# Side-chain swaps in a minibinder against arsenate-mycothiol transferase ArsC2

The site on ArsC2, from unclassified Candidatus Heimdallarchaeota, posed a mixed chemical problem. A binder had to cover aromatic rings and prolines while accommodating the charged side chains and backbone polar groups around them. All structures and binding effects were computed rather than measured.

Target sequence: MNKQQILFLCSHNSARSIMAEALTNHFLSDKFEAQSAGIEKTQVRSKTKIVLEELGINSSKLYSKHLNDFVQKEIDHVVTVCDFANEFCPTFPKAKNFHHWSFPDPSKFEGTDEEVENYYRKIRDEIKDKILSFGKNF

Starting 70-residue binder: NDPKLSKKLKKQLRELKKEMQEYEKEMKKELKKAGGDEEEAEKLEKEMEEYFKKNTKKYSELLLKYMKNQ

Predicted complex (target, then binder):
């Protein structure tokens, strides 16, 4: 059985695209094999890991990657999850389909530690709903 | 934050992205013309790989400069 290859992109690969990768691999592993990357390789944010682990997802294998690692790969779906990546990502010559799903950047949310964590959780749930809806087509 | 540099970098990014897209189109046409000729197809694919490796790196470097100037 051949799984669809899906790549999630954002600017820093530290929150939204990491969440999309992890959630897709956790809930839709029968249909997709997901990875993620950024325009800049950084580090996965601690609150990204926290809110994913609340759902039973092991965050220890999640890491930030540079999109250049994927430009030459055969990919069924390339999905930008922020507007900056949608406008500026380079050409993926071996990609079959392109999609854009805009989500707010949780790392820019200001508040108490608890309020920031709740916002990460909110964005996690929005991404989860989107990937589940998308997965119904496959 | 330098608005003139920002505008220059954005223009360079758009131009390079357009160039890479046109290259992709032309090379895919050449690959189809190769048909089942395995040797010619492999040569074209290797040429494309080197082109995108070089130009994606150049694009990524410009994009990082643009991001840091914002």
């Amino acid at each position: 059985m051949n799984k669809q290859q899906i790549l999630f992109l954002c600017s820093h690969n530290s929150a939204r695209s990491i969440m999309a990768e992890a959630l897709t691999n956790h809930f839709l592993s029968d249909k997709f094999e997901a990875q993620s990357a950024g325009i800049e390789k950084t580090q996965v944010r601690s609150k990204t890991k926290i809110v994913l682990e609340e759902l039973g997802i092991n965050s220890s294998k999640l890491y930030s990657k540079h999109l250049n690692d994927f430009v030459q790969k055969e990919i069924d779906h390339v999905v930008t999850v922020c507007d900056f990546a949608n406008e500026f990502c380079p050409t993926f010559p071996k990609a079959k389909n392109f999609h854009h799903w805009s989500f707010p950047d949780p790392s820019k949310f200001e508040g108490t530690d608890e309020e920031v964590e709740n916002y990460y959780r909110k964005i996690r749930d929005e991404i989860k709903d989107k990937i589940l809806s998308f997965g119904k087509n496959f | 934050n330098d608005p003139k540099l920002s505008k220059k970098l954005k223009k360079q990014l758009r131009e390079l992205k357009k160039e890479m897209q046109e290259y992709e189109k032309e090379m895919k046409k050449e690959l189809k013309k190769a048909g089942g000729d395995e040797e010619e197809a492999e040569k074209l694919e290797k040429e494309m790989e080197e082109y995108f490796k070089k130009n994606t790196k150049k694009y990524s470097e410009l994009l990082l400069k643009y991001m840091k100037n914002q």

Each variant was compared with the working design, the best up to that point. All swaps were in the binder.

## Leu13→Phe

Leu13→Phe made predicted binding much weaker. Leucine in the first helix had rested against target Phe88, and the variant could not be placed reliably on the target. The larger ring may have fitted poorly there.

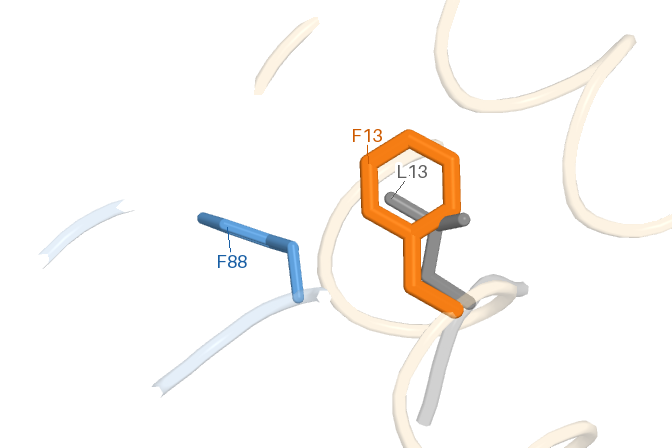
Leu13→Phe beside target Phe88, with the old side chain gray, the new one orange and target residues blue. Here and below, any dashes link polar atoms that lie close in one sampled model; the description keeps to bonds found in a majority of the models.

## Leu63→Phe

Leu63→Phe was predicted to be severely damaging. Leu63, in the second helix, had lain against target Ile39, Phe84 and Phe88. No dependable binding mode emerged, suggesting too little room for a rigid ring.

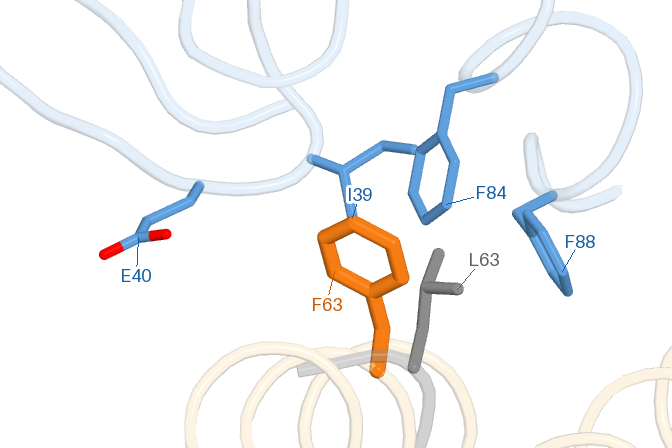
Leu63→Phe with target Ile39, Glu40, Phe84 and Phe88.

## Lys68→Arg

Lys68→Arg was predicted to be tolerated. Both positively charged side chains formed a salt bridge with target Glu40, and lysine was retained.

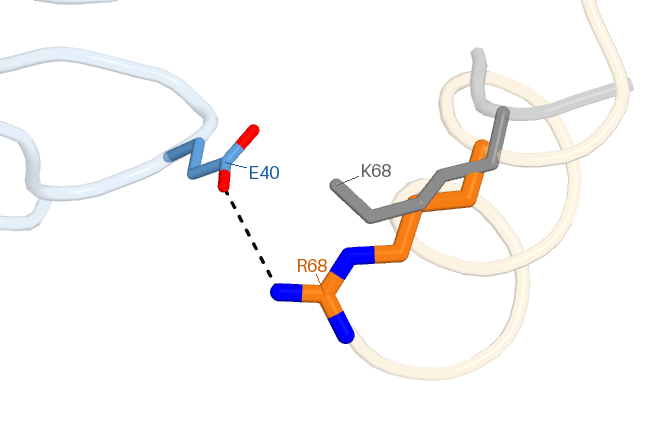
Lys68→Arg with target Glu40.

## Gln21→Asn + Glu22→Ala + Tyr66→Leu

With Gln21→Asn + Glu22→Ala + Tyr66→Leu, predicted affinity increased. Asn21 hydrogen-bonded to target Thr91, which glutamine had only grazed. Leu66 preserved tyrosine's packing against target Phe84 and Phe88, while position 22 remained out of contact. Binder Met67 also reached target Ser11 and Glu40, although binder Lys10 lost its salt bridge to target Glu87. The swaps could not be credited separately, and all three entered the working design.

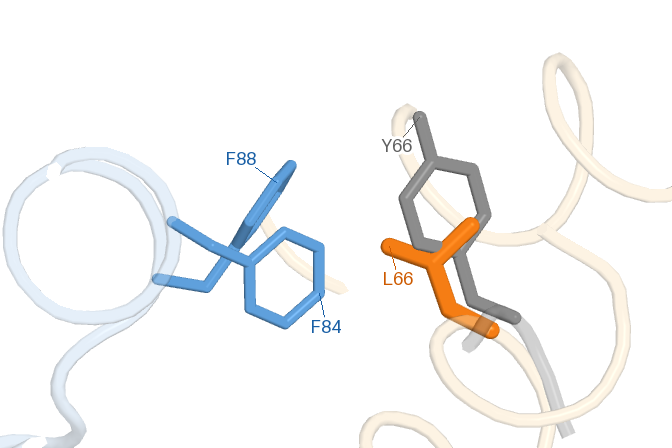
Tyr66→Leu with target Phe84 and Phe88.

## Lys53→Arg + Lys68→Pro

Lys53→Arg + Lys68→Pro sharply decreased predicted affinity, leaving the binder's placement uncertain. Lys53 had only brushed target Gln72, whereas Lys68 had paired with target Glu40. Proline removed that charge and may have distorted the end of the helix.

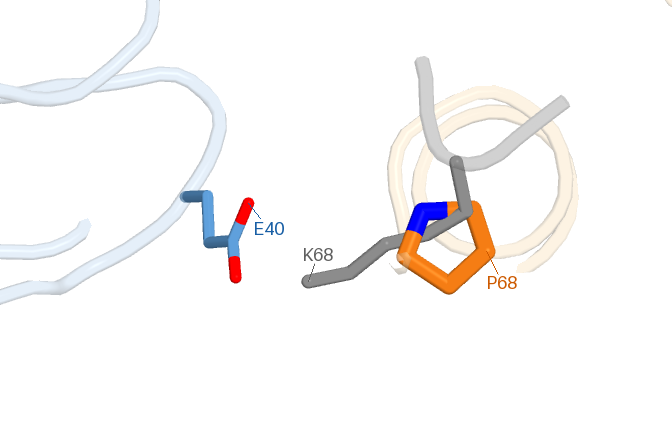
Lys68→Pro with target Glu40.

## Glu49→Asp + Phe52→Met + Met67→His

For Glu49→Asp + Phe52→Met + Met67→His, predicted binding was weaker. Asp49 made only glancing contact with target Gln72 and Lys94, and Met52 kept target Pro93 but lost Thr91. His67 retained target Ile39 and Phe84 while giving up Ser11, His12 and Glu40. The salt bridge from binder Lys68 also disappeared.

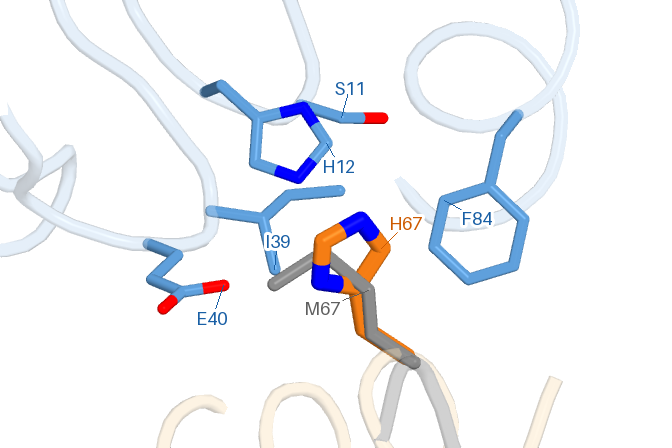
Met67→His with target Ser11, His12, Ile39, Glu40 and Phe84.

## Leu13→Ala + Phe52→Met + Met67→Leu

Leu13→Ala + Phe52→Met + Met67→Leu was predicted to be damaging. Ala13 still touched target Phe88, but Met52 no longer packed against target Thr91 or Pro93. Leu67 held target Ser11, Ile39 and Phe84 without reaching His12 or Glu40. Any of the three could have contributed.

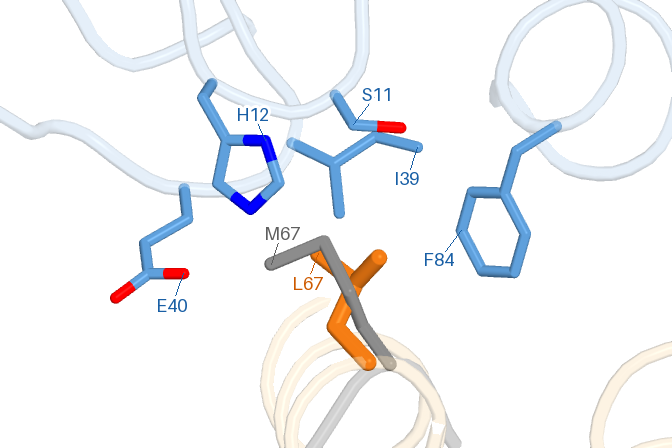
Met67→Leu with target Ser11, His12, Ile39, Glu40 and Phe84.

## Met67→Leu

Met67→Leu alone gave stronger predicted binding and joined the working design. Leucine kept methionine's contacts with target Ser11, His12, Ile39 and Phe84, losing only Glu40, and binder Gln70 settled against target Phe84. The branched, less flexible side chain may have suited this patch better. The preceding loss therefore probably arose from the accompanying swaps.

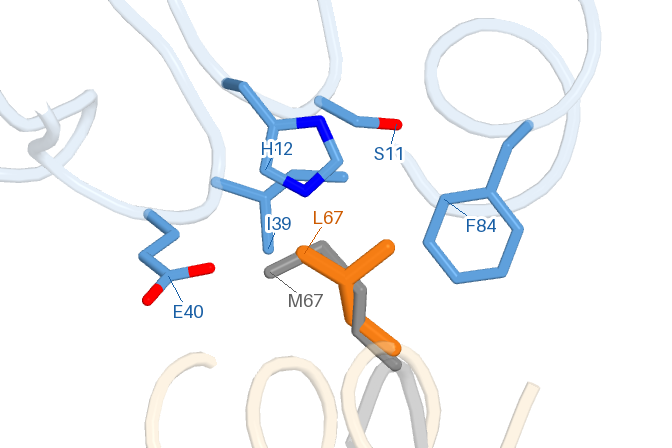
Met67→Leu with target Ser11, His12, Ile39, Glu40 and Phe84.

## Phe52→Met

After Phe52→Met, predicted affinity decreased. The phenyl ring had covered target Thr91 and Pro93, whereas methionine merely skimmed Gln72 and Pro93. Aromatic faces stack well on proline, which may explain the preference.

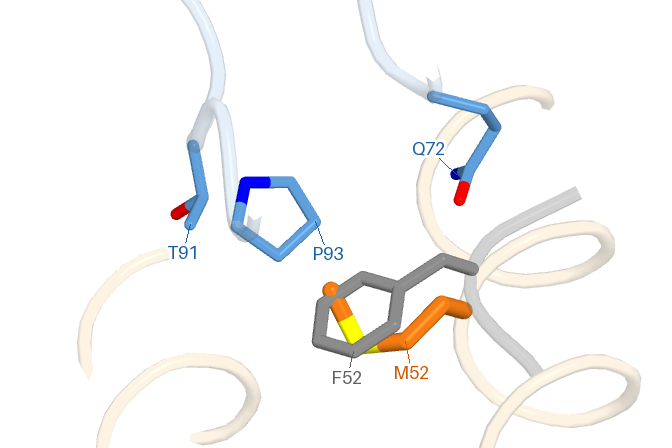
Phe52→Met with target Gln72, Thr91 and Pro93.

## Glu24→Ile + Lys28→Ala + Leu63→Gln

Glu24→Ile + Lys28→Ala + Leu63→Gln weakened predicted binding. Ile24 lay against target Pro93 as glutamate had, and Ala28 lost lysine's marginal contact there. Gln63 kept target Ile39 but exchanged packing on Phe84 and Phe88 for a hydrogen bond to the Phe88 backbone. A polar amide may have been costly in these nonpolar surroundings, though its effect was not isolated.

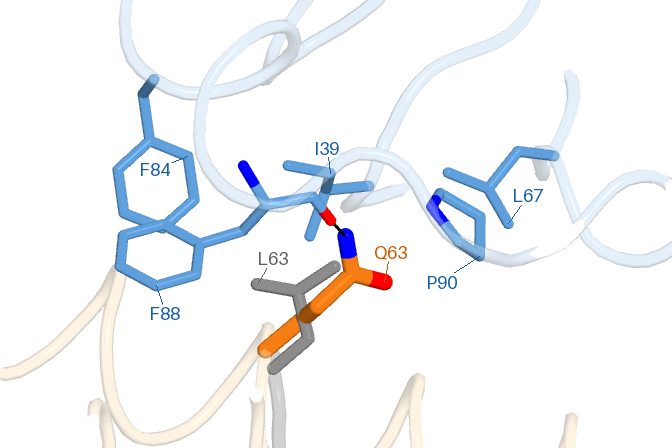
Leu63→Gln with target Ile39, Leu67, Phe84, Phe88 and Pro90.

## Glu49→Asp + Leu63→Ala

Glu49→Asp + Leu63→Ala was predicted to be advantageous, and both swaps were carried forward. Asp49 kept a backbone hydrogen bond to target Gln72 and added a salt bridge to Lys94. Ala63 made only light contact with leucine's former partners, but binder Lys17 gained packing on target Pro90 and Thr91, as did binder Thr56 on Pro90. The smaller side chain may have let the helices seat more closely, although the new charge pair could also explain the gain.

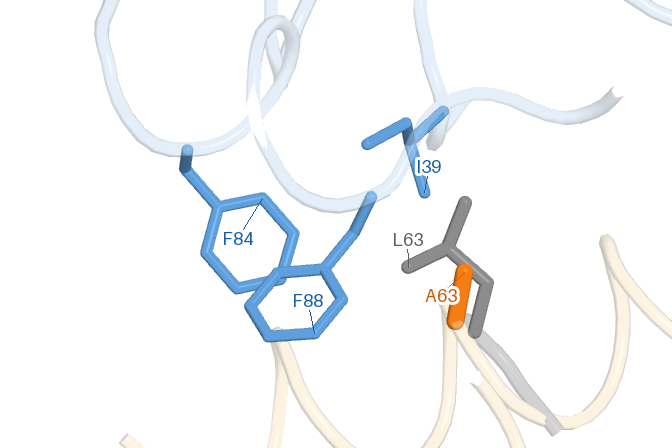
Leu63→Ala with target Ile39, Phe84 and Phe88.

## Asp49→Glu + Phe52→His + Leu67→Gly

With Asp49→Glu + Phe52→His + Leu67→Gly, predicted binding was far weaker. Glu49 lost the salt bridge to target Lys94, and Gly67 gave up nearly all of leucine's packing. His52 formed hydrogen bonds to target Gln72 and Thr91, but binder Met20 and Asn21 lost their hold on Thr91. The new bonds apparently did not offset the losses.

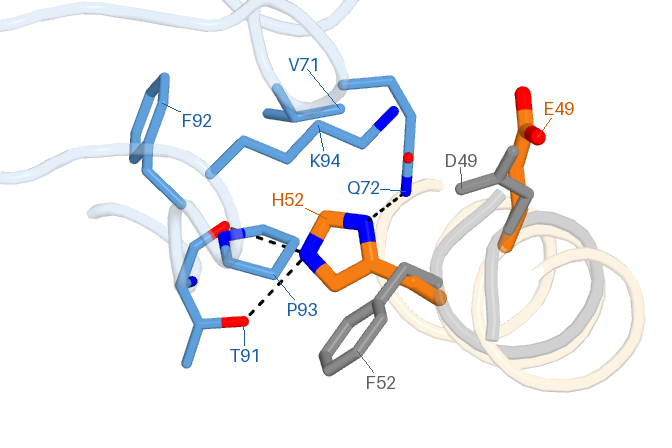
Phe52→His and Asp49→Glu with target Val71, Gln72, Thr91, Phe92, Pro93 and Lys94.

## Leu66→Trp + Gln70→Val

Leu66→Trp + Gln70→Val caused a large decrease in predicted affinity. Trp66 still packed against target Phe84 and Phe88, but Val70, at the binder's tip, lost Phe84. Binder Leu67 left target Ile39 and binder Lys17 left Thr91, even as binder Lys10 regained Glu87. The bulky indole may have displaced the helices.

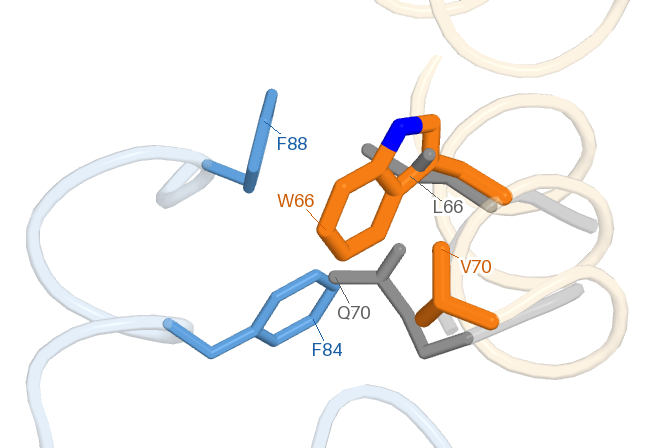
Leu66→Trp and Gln70→Val with target Phe84 and Phe88.

## Asp49→Asn + Ser60→Trp + Ala63→Asp

Asp49→Asn + Ser60→Trp + Ala63→Asp was predicted to be highly damaging and yielded no trustworthy complex. The swaps removed the charge paired with target Lys94, replaced the hydroxyl bonded to target Asn68 with a large ring, and put a carboxylate at a position that had faced nonpolar residues. Each was a plausible cause.

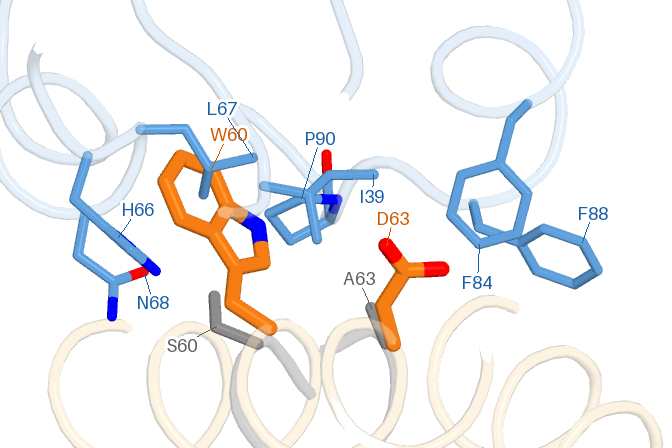
Ser60→Trp and Ala63→Asp, laid onto the earlier design's pose, with target Ile39, His66, Leu67, Asn68, Phe84, Phe88 and Pro90.

## Leu13→Phe

Leu13→Phe, now in the updated working design, again made predicted binding much weaker. Phe13 did contact target Phe88, but binder Lys17, a turn away, lost its hydrogen bond to the target Cys89 backbone and its packing on Pro90 and Thr91. The ring may have propped the first helix away from this loop.

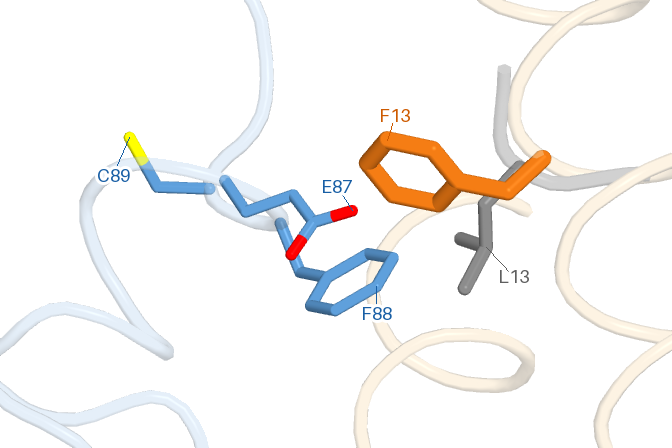
Leu13→Phe with target Glu87, Phe88 and Cys89.

## Phe52→Met

Phe52→Met decreased predicted affinity in this background too. Methionine retained target Thr91 and Pro93 this time, but binder Lys17 lost Pro90 and Thr91, and binder Met20 lost Thr91. The phenyl ring may thus have helped position the neighboring helix.

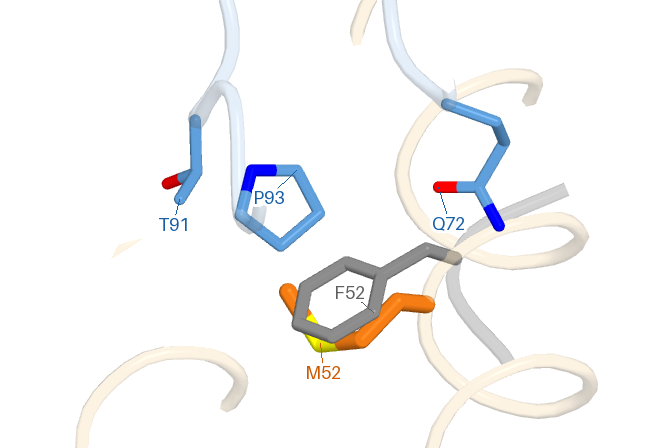
Phe52→Met with target Gln72, Thr91 and Pro93.

## Lys28→Phe + Tyr59→Ile + Leu66→Met

For Lys28→Phe + Tyr59→Ile + Leu66→Met, predicted affinity fell steeply. Phe28 lost lysine's hydrogen bond to the target Pro93 backbone. Tyr59 had packed along target Phe88, Cys89 and Pro90 and hydrogen-bonded to the backbone of the first two, whereas isoleucine touched only Pro90. Met66 kept leucine's partners, so the changes at 28 and 59 were the likelier causes.

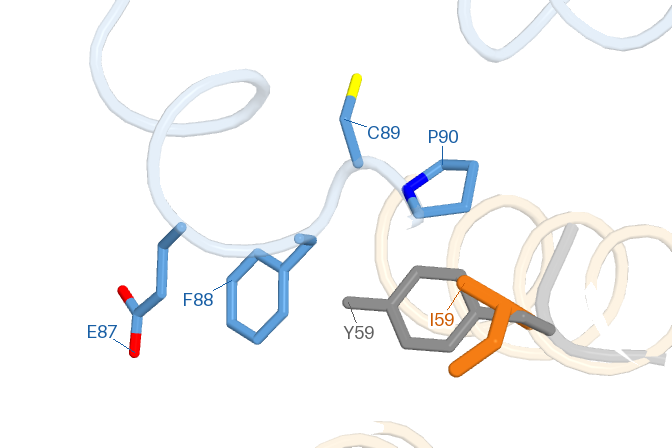
Tyr59→Ile with target Glu87, Phe88, Cys89 and Pro90.

## Asn55→Tyr + Lys68→His

Asn55→Tyr + Lys68→His left predicted binding essentially unchanged and was not adopted. Neither residue at 55 engaged the target consistently. His68 replaced the salt bridge to target Glu40 with a hydrogen bond and packing, which apparently served about as well.

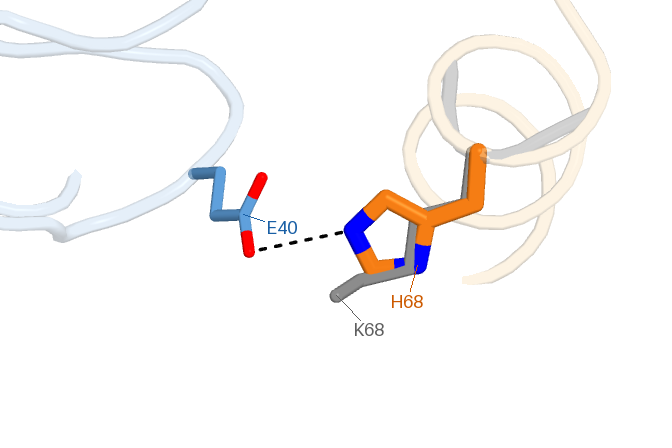
Lys68→His with target Glu40.

## Final design and requirements of the site

The best design carried Gln21→Asn + Glu22→Ala + Glu49→Asp + Leu63→Ala + Tyr66→Leu + Met67→Leu. Its predicted binding was much stronger than that of the starting design, and its interface was modelled with confidence.

Final sequence: NDPKLSKKLKKQLRELKKEMNAYEKEMKKELKKAGGDEEEAEKLEKEMDEYFKKNTKKYSELALKLLKNQ

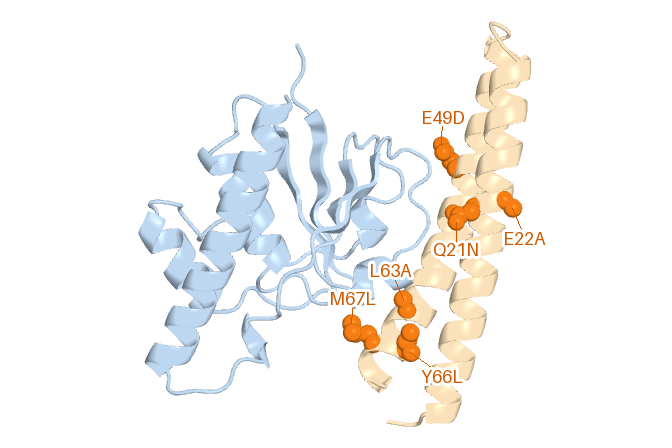
The final complex, with the target pale blue, the binder pale orange and side chains that differ from the start shown as orange spheres.

The predictions favored close coverage of the target stretch from Phe88 to Pro93. The clearest preferences, established by single swaps, were leucine over phenylalanine at binder position 13, phenylalanine over methionine at 52, and leucine over methionine at 67, which faced target Ser11, His12, Ile39 and Phe84.

Combined swaps gave less certain support for a small nonpolar residue at 63, leucine at 66, a short amide at 21 for target Thr91, aspartate at 49 for target Lys94, and tyrosine at 59 for both packing and backbone hydrogen bonds. Binder Lys17, Lys28 and Ser60 supplied further hydrogen bonds. Position 68 accepted lysine, arginine or histidine opposite target Glu40.

The predictions argued against phenylalanine at 13 or 63 and, more tentatively, against tryptophan at 60 or 66, polar groups at 63, glycine or histidine at 67, and proline at 68.